The target is a GIY-YIG nuclease family protein from Alphaproteobacteria.

Target sequence: MGTIVTWPGASGTSYRTELFPIGTQFNAVSGVYILCASTSPDRWTALYVGETQSLYDRLNANPGAHDGIVCASGCGATHIAVMRADGDALRLLVETDLRHSLNPPCNKQSVPAKTIADILG

Starting minibinder sequence: QKAGPEFEKDNEEYKNFEKKFDDFVEEIKKNADKLSEEDLRKLKKMLLDIGSGGLSIEEQEEKLEKVKKVFEEMLKKAQ

Structure prediction before any mutation:
């Protein structure tokens, strides 16, 4: 249903996401999401990369409670690119890889990484 | 409104995959000191490719088994 947008990771992996307008309702599945704005008809700029055990809980039920989402909205985010990512380790690895490549303005807080990336890398 | 088939179709199958993946990550951690930095980077890249989006759960499981085989060979060569 949504437009397909791919994003480069720092590892060289290319991530396939599906793009939806903000306000789109999602099921409660585990995933990675990117709040973004258009820079031209075919170009999207990432404003915040996040992960959650439940896309519904994060994006539909309580978006205003999350500083990164609030920041991205203030920076002009209009859309959300989503992908399913099953598993805590996989979800965190993917989010970290995307954050390091895209360097979104709203991912400012530095939280010590407790992911496989620390061990593997 | 009902989600697409992939999101709603088989929660148990996705839970099984999550456990397999997480268990394998723990196995890598237990053996990380036996592996070179290059080997760990290769394993990380292979794991990230599983999470690249657009793979069915069956494809993800197949790729995970391949990473496990690569990991086993790395441990054998480290001996």
């Amino acid at each position: 249903m949504g437009t397909i947008v791919t994003w480069p990771g720092a590892s060289g992996t290319s991530y396939r996401t599906e793009l939806f307008p903000i306000g789109t309702q999602f099921n409660a599945v585990s995933g990675v999401y990117i709040l973004c704005a258009s820079t031209s008809p075919d170009r999207w700029t990432a404003l915040y990369v996040g992960e959650t055990q439940s896309l519904y809980d994060r994006l539909n039920a309580n978006p205003g409670a999350h500083d990164g989402i609030v920041c991205a909205s203030g920076c002009g985010a209009t859309h959300i690119a989503v992908m399913r990512a099953d598993g805590d380790a996989l979800r965190l690895l993917v989010e970290t890889d995307l954050r390091h490549s895209l360097n979104p303005p709203c991912n400012k807080q530095s939280v010590p990484a407790k992911t496989i990336a620390d061990i593997l890398g | 409104q009902k989600a697409g088939p992939e999101f709603e179709k088989d929660n148990e199958e996705y839970k099984n995959f999550e456990k397999k993946f997480d268990d394998f990550v723990e196995e890598i951690k237990k053996n990380a000191d036996k592996l070179s930095e290059e080997d760990l980077r290769k394993l990380k890249k292979m794991l990230l490719d599983i999470g690249s989006g657009g793979l069915s759960i069956e494809e993800q499981e197949e790729k995970l088994e391949k990473v496990k085989k690569v990991f086993e060979e790395m441990l054998k060569k480290a001996q």

Every structure and binding outcome here comes from calculation, not from experiment.

Problem: What does K44L, in the binder's second helix, do to the starting design?

Solution: Predicted binding is essentially unchanged, so the starting design remains the current lead. Lys44 rests against target Leu120, whereas leucine reaches Leu93, Ile116 and Ile119. It suits this nonpolar patch chemically but brings no clear gain alone.

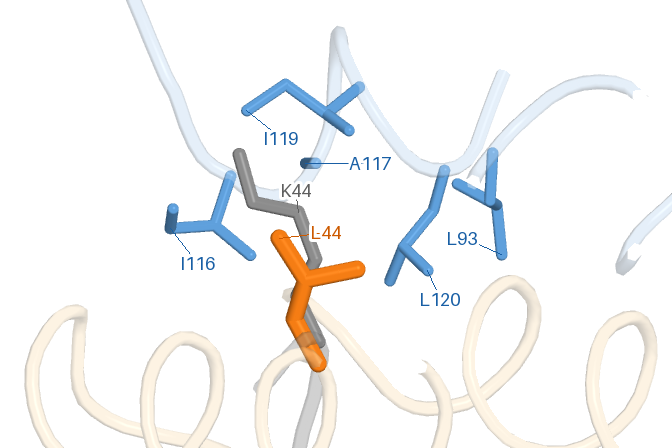
K44L is shown near target Leu93, Ile116, Ile119 and Leu120, with the old side chain gray, the new one orange and target residues blue. The close-ups each come from a single predicted structure, whose polar contacts are dashed; some don't hold up in repeat predictions, and the text doesn't count them.

Problem: How does F21H/R41T/K45D/G53Q compare with the current lead?

Solution: It is strongly disfavored by the calculation, which finds no reliable placement. In the lead, Phe21 covers target Ala89 and Leu90, and Lys45 hydrogen-bonds to target Thr13. A more polar ring or a reversed charge could disturb these contacts, but no single mutation can be blamed.

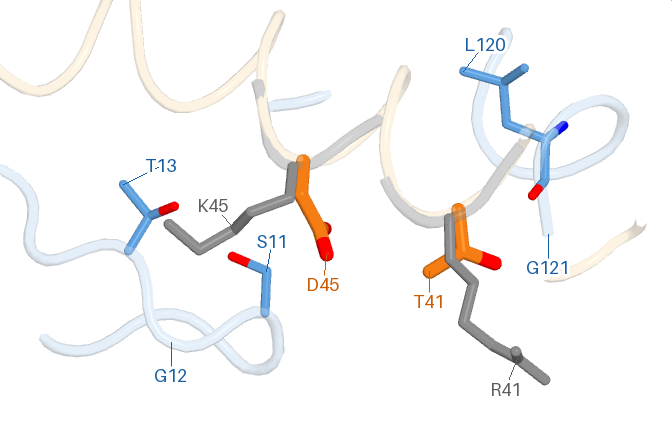
K45D and R41T are overlaid on the earlier pose near target Ser11, Thr13 and Leu120.

Problem: What follows from E18Q/L40M/L48V/Q60L?

Solution: The variant is far less likely to bind, by the model, and its position is uncertain. Binder Leu48 normally fits against target Leu93, Val94 and Asp97, which the shorter valine may struggle to reach. The accompanying mutations leave that explanation unproven.

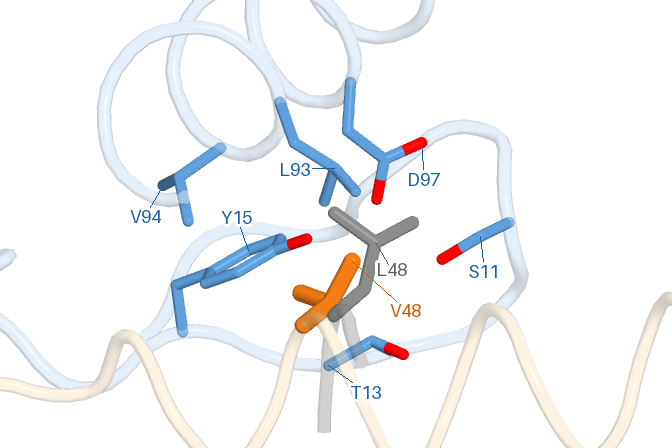
L48V is shown near target Leu93, Val94 and Asp97.

Problem: How does the design respond to F17M/L40Y/K45R/L48F?

Solution: Predicted binding is much weaker, with no dependable complex. Aromatic rings replace binder Leu40, which meets target Leu120, and Leu48, which meets the helix bearing Leu93. Crowding is plausible, although this step cannot separate the causes.

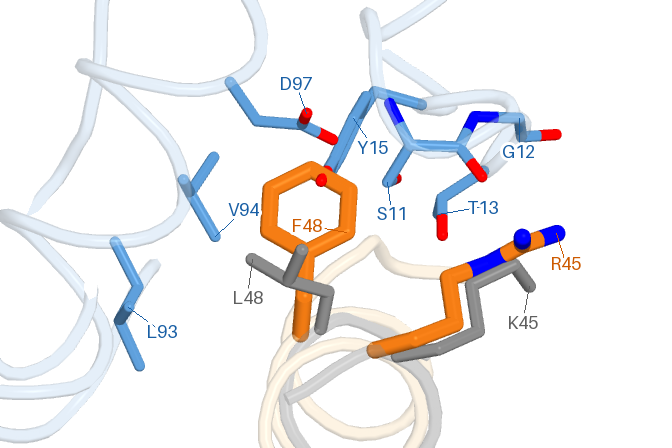
L48F and K45R are overlaid on the earlier pose near target Thr13, Leu93 and Val94.

Problem: What is the effect of D23A/F24L/K44L/S52R?

Solution: The calculation favors this combination, which becomes the current lead. Leu44 lies against target Ile116 and Ile119, while binder Arg41 gains contact with Ile116 and Lys29 with Leu120. Arg52 keeps serine's backbone hydrogen bond to target Arg16, and positions 23 and 24 make no consistent contact.

Binder Asp22 also escapes the like charge of target Asp88, although Lys45 and Asp49 lose their hydrogen bonds to target Thr13. K44L alone was neutral, so the gain appears to need at least one of its companions.

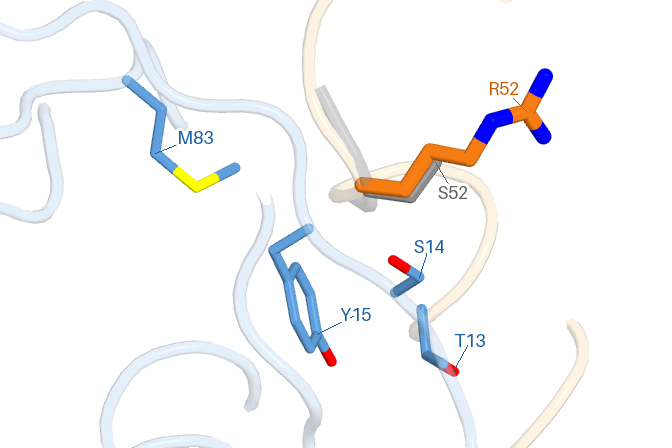
S52R is shown near target Thr13, Ser14, Tyr15 and Met83.

Problem: What happens with G51A, in the binder's second helix?

Solution: Predicted binding is much weaker. Gly51 only grazes target Tyr15, Met83, Leu90 and Val94, while alanine presses on Leu90. Even a methyl group may be too large here, keeping the helix from settling against the target.

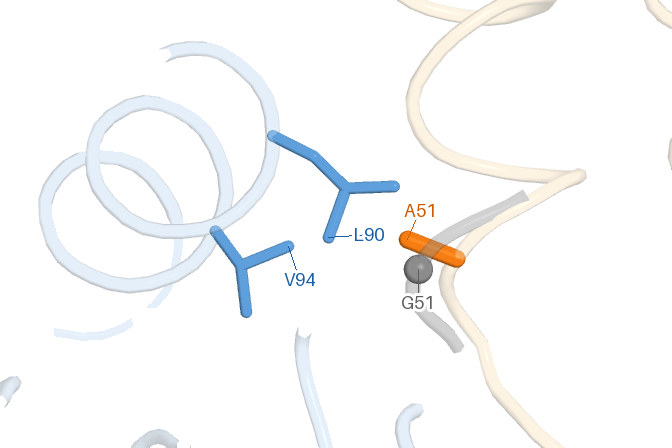
G51A is shown beside target Leu90 and Val94.

Problem: Does E65A, in the binder's third helix, alter the prediction?

Solution: The calculation is about indifferent, and the lead stands. Neither glutamate nor alanine makes steady contact with the target, consistent with a position outside the interface.

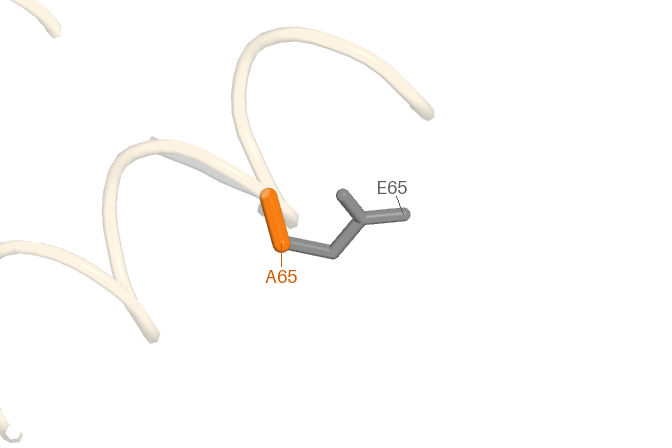
E65A is shown with no target residue close enough to draw.

Problem: How does F7W, in the binder's N-terminal loop, fare?

Solution: Predicted binding stays about level, so the mutation is not kept. The lead's Phe7 nestles among target Phe20, Val29, Leu55, Val82 and Met83, with a backbone hydrogen bond to Asn27. Tryptophan keeps most of this packing and leans on Asn27 and Arg84, but loses Phe20 and the hydrogen bond. The site seems to accept either ring.

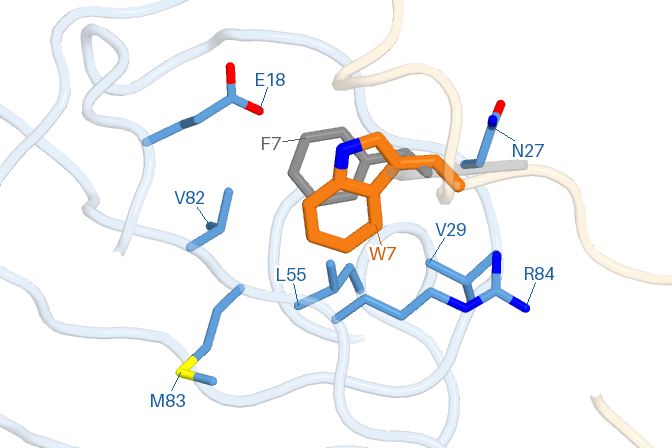
F7W is shown among target Asn27, Val29, Leu55, Val82, Met83 and Arg84.

Problem: What does G51M do to the current lead?

Solution: It is heavily disfavored by the calculation, and no trustworthy arrangement emerges. Methionine is flexible and nonpolar, but much larger than the glycine facing target Tyr15, Leu90 and Val94. Together with the alanine result, this suggests there is no room for a side chain.

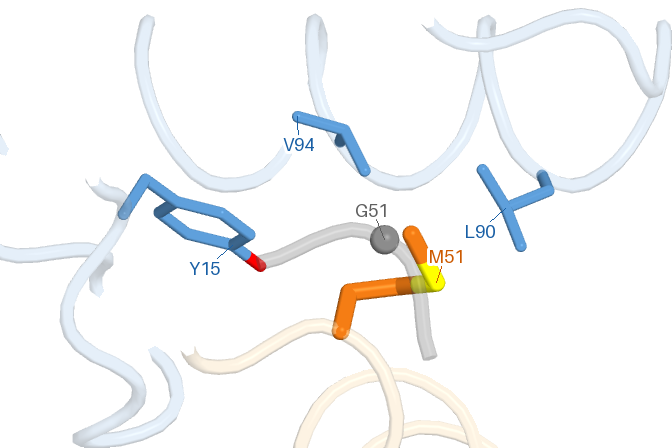
G51M is shown near target Tyr15, Leu90 and Val94.

Problem: How does E6R/E8Y/K29R/R41K compare?

Solution: This variant is less likely to bind, by the model. Binder Glu6 gives up its salt bridge to target Arg16. Tyr8 loses a backbone hydrogen bond to target Arg84 and moves against Val29, Leu55 and Val82, while binder Phe7 loses its contacts with Leu55 and Asn27. The new ring may compete for Phe7's site, but Arg29 also sheds contact with target Leu120, so the cause is unresolved.

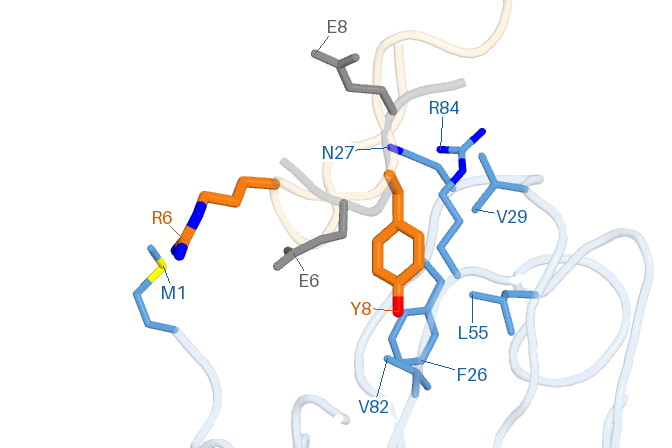
E8Y and E6R are shown near target Asn27, Val29, Leu55, Val82 and Arg84.

Problem: What comes of K2E/E6S/Y14W/K29F?

Solution: Predicted binding is far weaker. Ser6 cannot form the salt bridge to target Arg16. Phe29 touches target Ile119 in place of Leu120 and Gly121, losing lysine's hydrogen bond to the Gly121 backbone. Binder Leu40, Arg41 and Leu44 also lose contacts along the target's C-terminal helix, while Trp14 preserves tyrosine's partners. The damage may be spread over several sites.

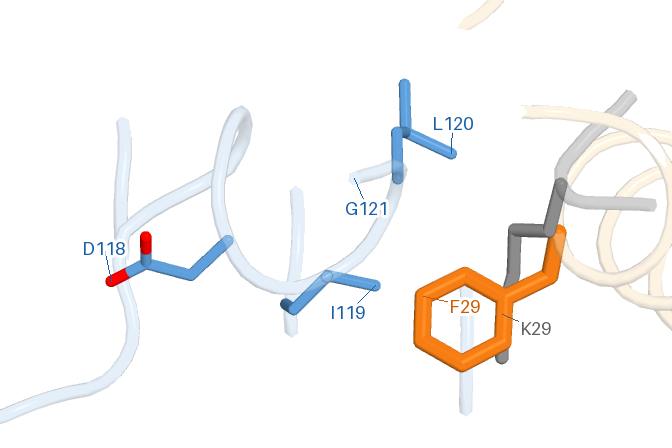
K29F is shown near target Asp118, Ile119, Leu120 and Gly121.

Problem: What is the outcome of D49S, in the binder's second helix?

Solution: The calculation disfavors it. Both aspartate and serine merely brush target Thr13. Elsewhere, binder Lys45 loses contact with target Gly12 and binder Gln1 gains one with Pro21, small shifts that do not clearly explain the result.

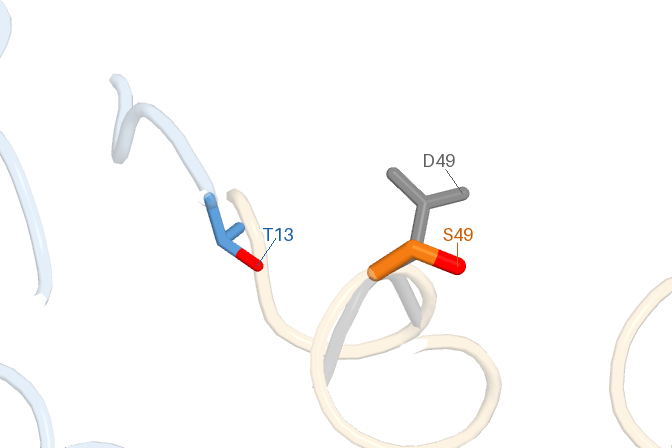
D49S is shown beside target Thr13.

Problem: How does D10V, in the binder's N-terminal loop, affect the design?

Solution: Predicted binding is weaker. Asp10 forms a salt bridge with target Arg84 despite lying near the negative Asp86, whereas valine makes no lasting contact. The attraction apparently outweighs the repulsion.

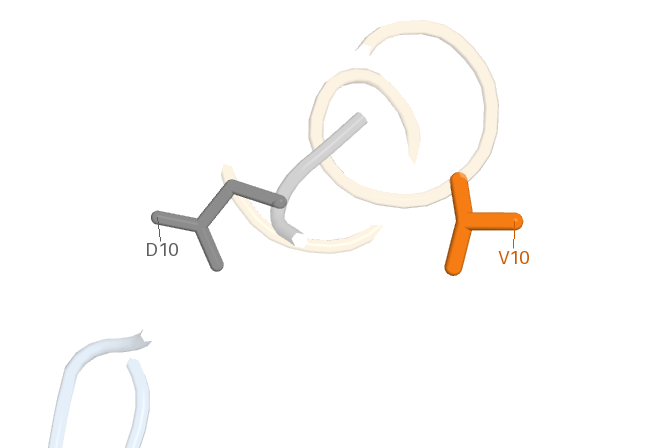
D10V is shown with the old binder laid onto the new pose and no target residue close enough to draw.

Problem: What does the model make of D10F/E37W/L48E/G53M?

Solution: The variant is much less likely to bind, by the model, and cannot be placed with confidence. Phe10 removes the charge that pairs with target Arg84. Glu48 would put a negative charge against nonpolar target Leu93 and Val94 and near Asp97. Either could hurt, as could the added bulk at positions 37 and 53.

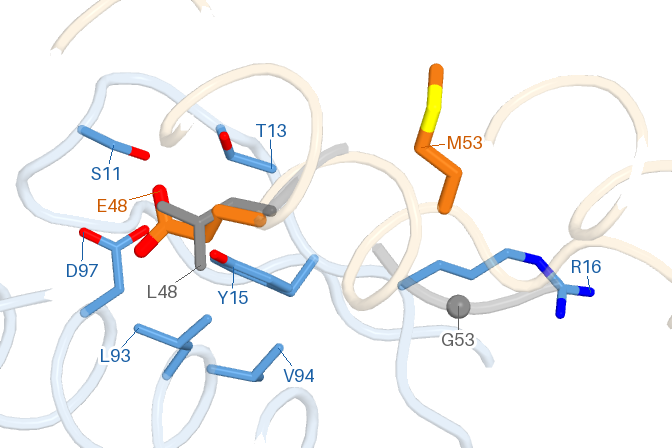
L48E and G53M are overlaid on the earlier pose near target Arg16, Leu93, Val94 and Asp97.

Problem: How does D22Y/R41D/L44S/G51W fare?

Solution: The calculation strongly disfavors it and yields no convincing complex. Trp51 puts a large ring where even alanine was costly. Ser44 and Asp41 also replace longer side chains that cover target Ile116. Crowding and lost packing are both plausible, but neither is isolated.

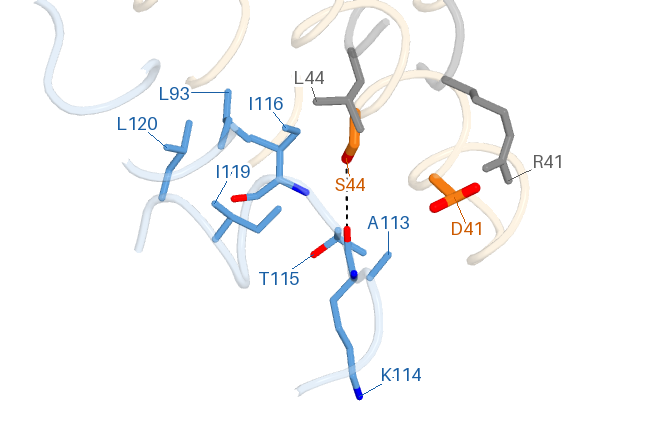
L44S and R41D are shown near target Leu93, Ile116, Ile119 and Leu120.

Problem: What does E18A, in the binder's first helix, do?

Solution: Predicted binding is stronger, and this variant becomes the current lead. Binder Glu18 hydrogen-bonds to the backbone of target Gly87 but sits near the like charge of Asp86. Alanine gives up that bond and still touches Asp86 without repelling it. Binder Asp22 gains contact with Gly87 and a hydrogen bond to the Asp88 backbone, and binder Phe7 reaches target Phe26. Charge relief and a closer fit probably both contribute.

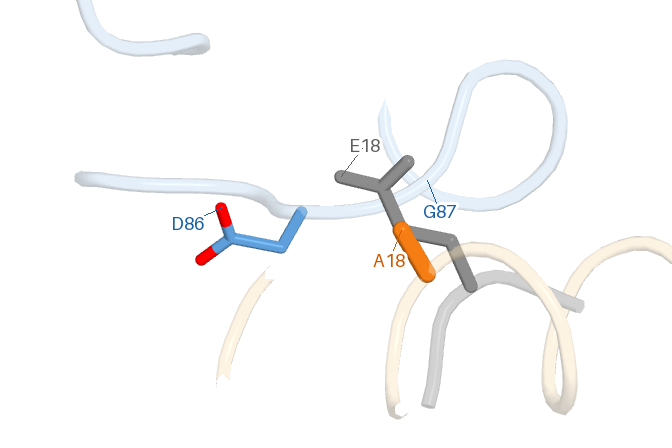
E18A is shown beside target Asp86 and Gly87.

The best design overall carries E18A/D23A/F24L/K44L/S52R. Its predicted binding is far stronger than the starting design's, and its interface is modelled with confidence.

Final sequence: QKAGPEFEKDNEEYKNFAKKFDALVEEIKKNADKLSEEDLRKLLKMLLDIGRGGLSIEEQEEKLEKVKKVFEEMLKKAQ

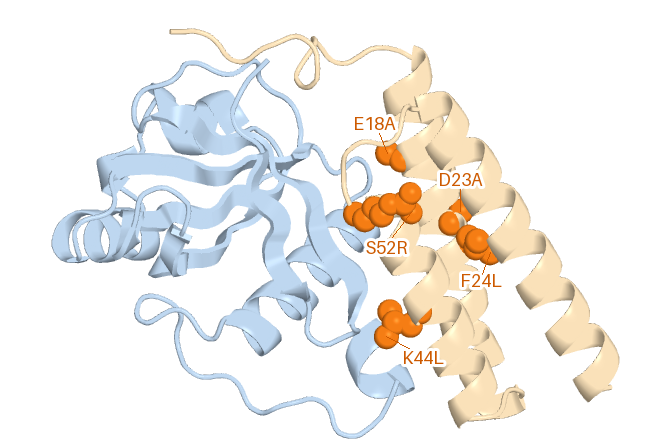
The final complex is shown with the target pale blue, the binder pale orange and the side chains that differ from the start as orange spheres.

Against this target, the predictions favor nonpolar contacts that fit without crowding. An aromatic residue at binder position 7 occupies the site around target Leu55, Val82 and Met83. Phe21 covers target Ala89 and Leu90, Leu48 meets Leu93 and Val94, and Leu40 and Leu44 lie against Ile116. Positions 21, 40 and 48 were changed only in combinations, so their individual requirements are less certain, and leucine at 44 was no better than lysine by itself.

Around the target's Arg84 to Asp88 stretch, the predictions favor an acid at binder position 10 to pair with Arg84 and a small, neutral residue at 18 beside Asp86. Backbone hydrogen bonds from binder positions 7, 8 and 52 to target Asn27, Arg84 and Arg16 complete this arrangement. The calculations argue for keeping Asp49, and against stripping the charge from position 10, leaving glutamate at 18 or, most strongly, adding a side chain at Gly51.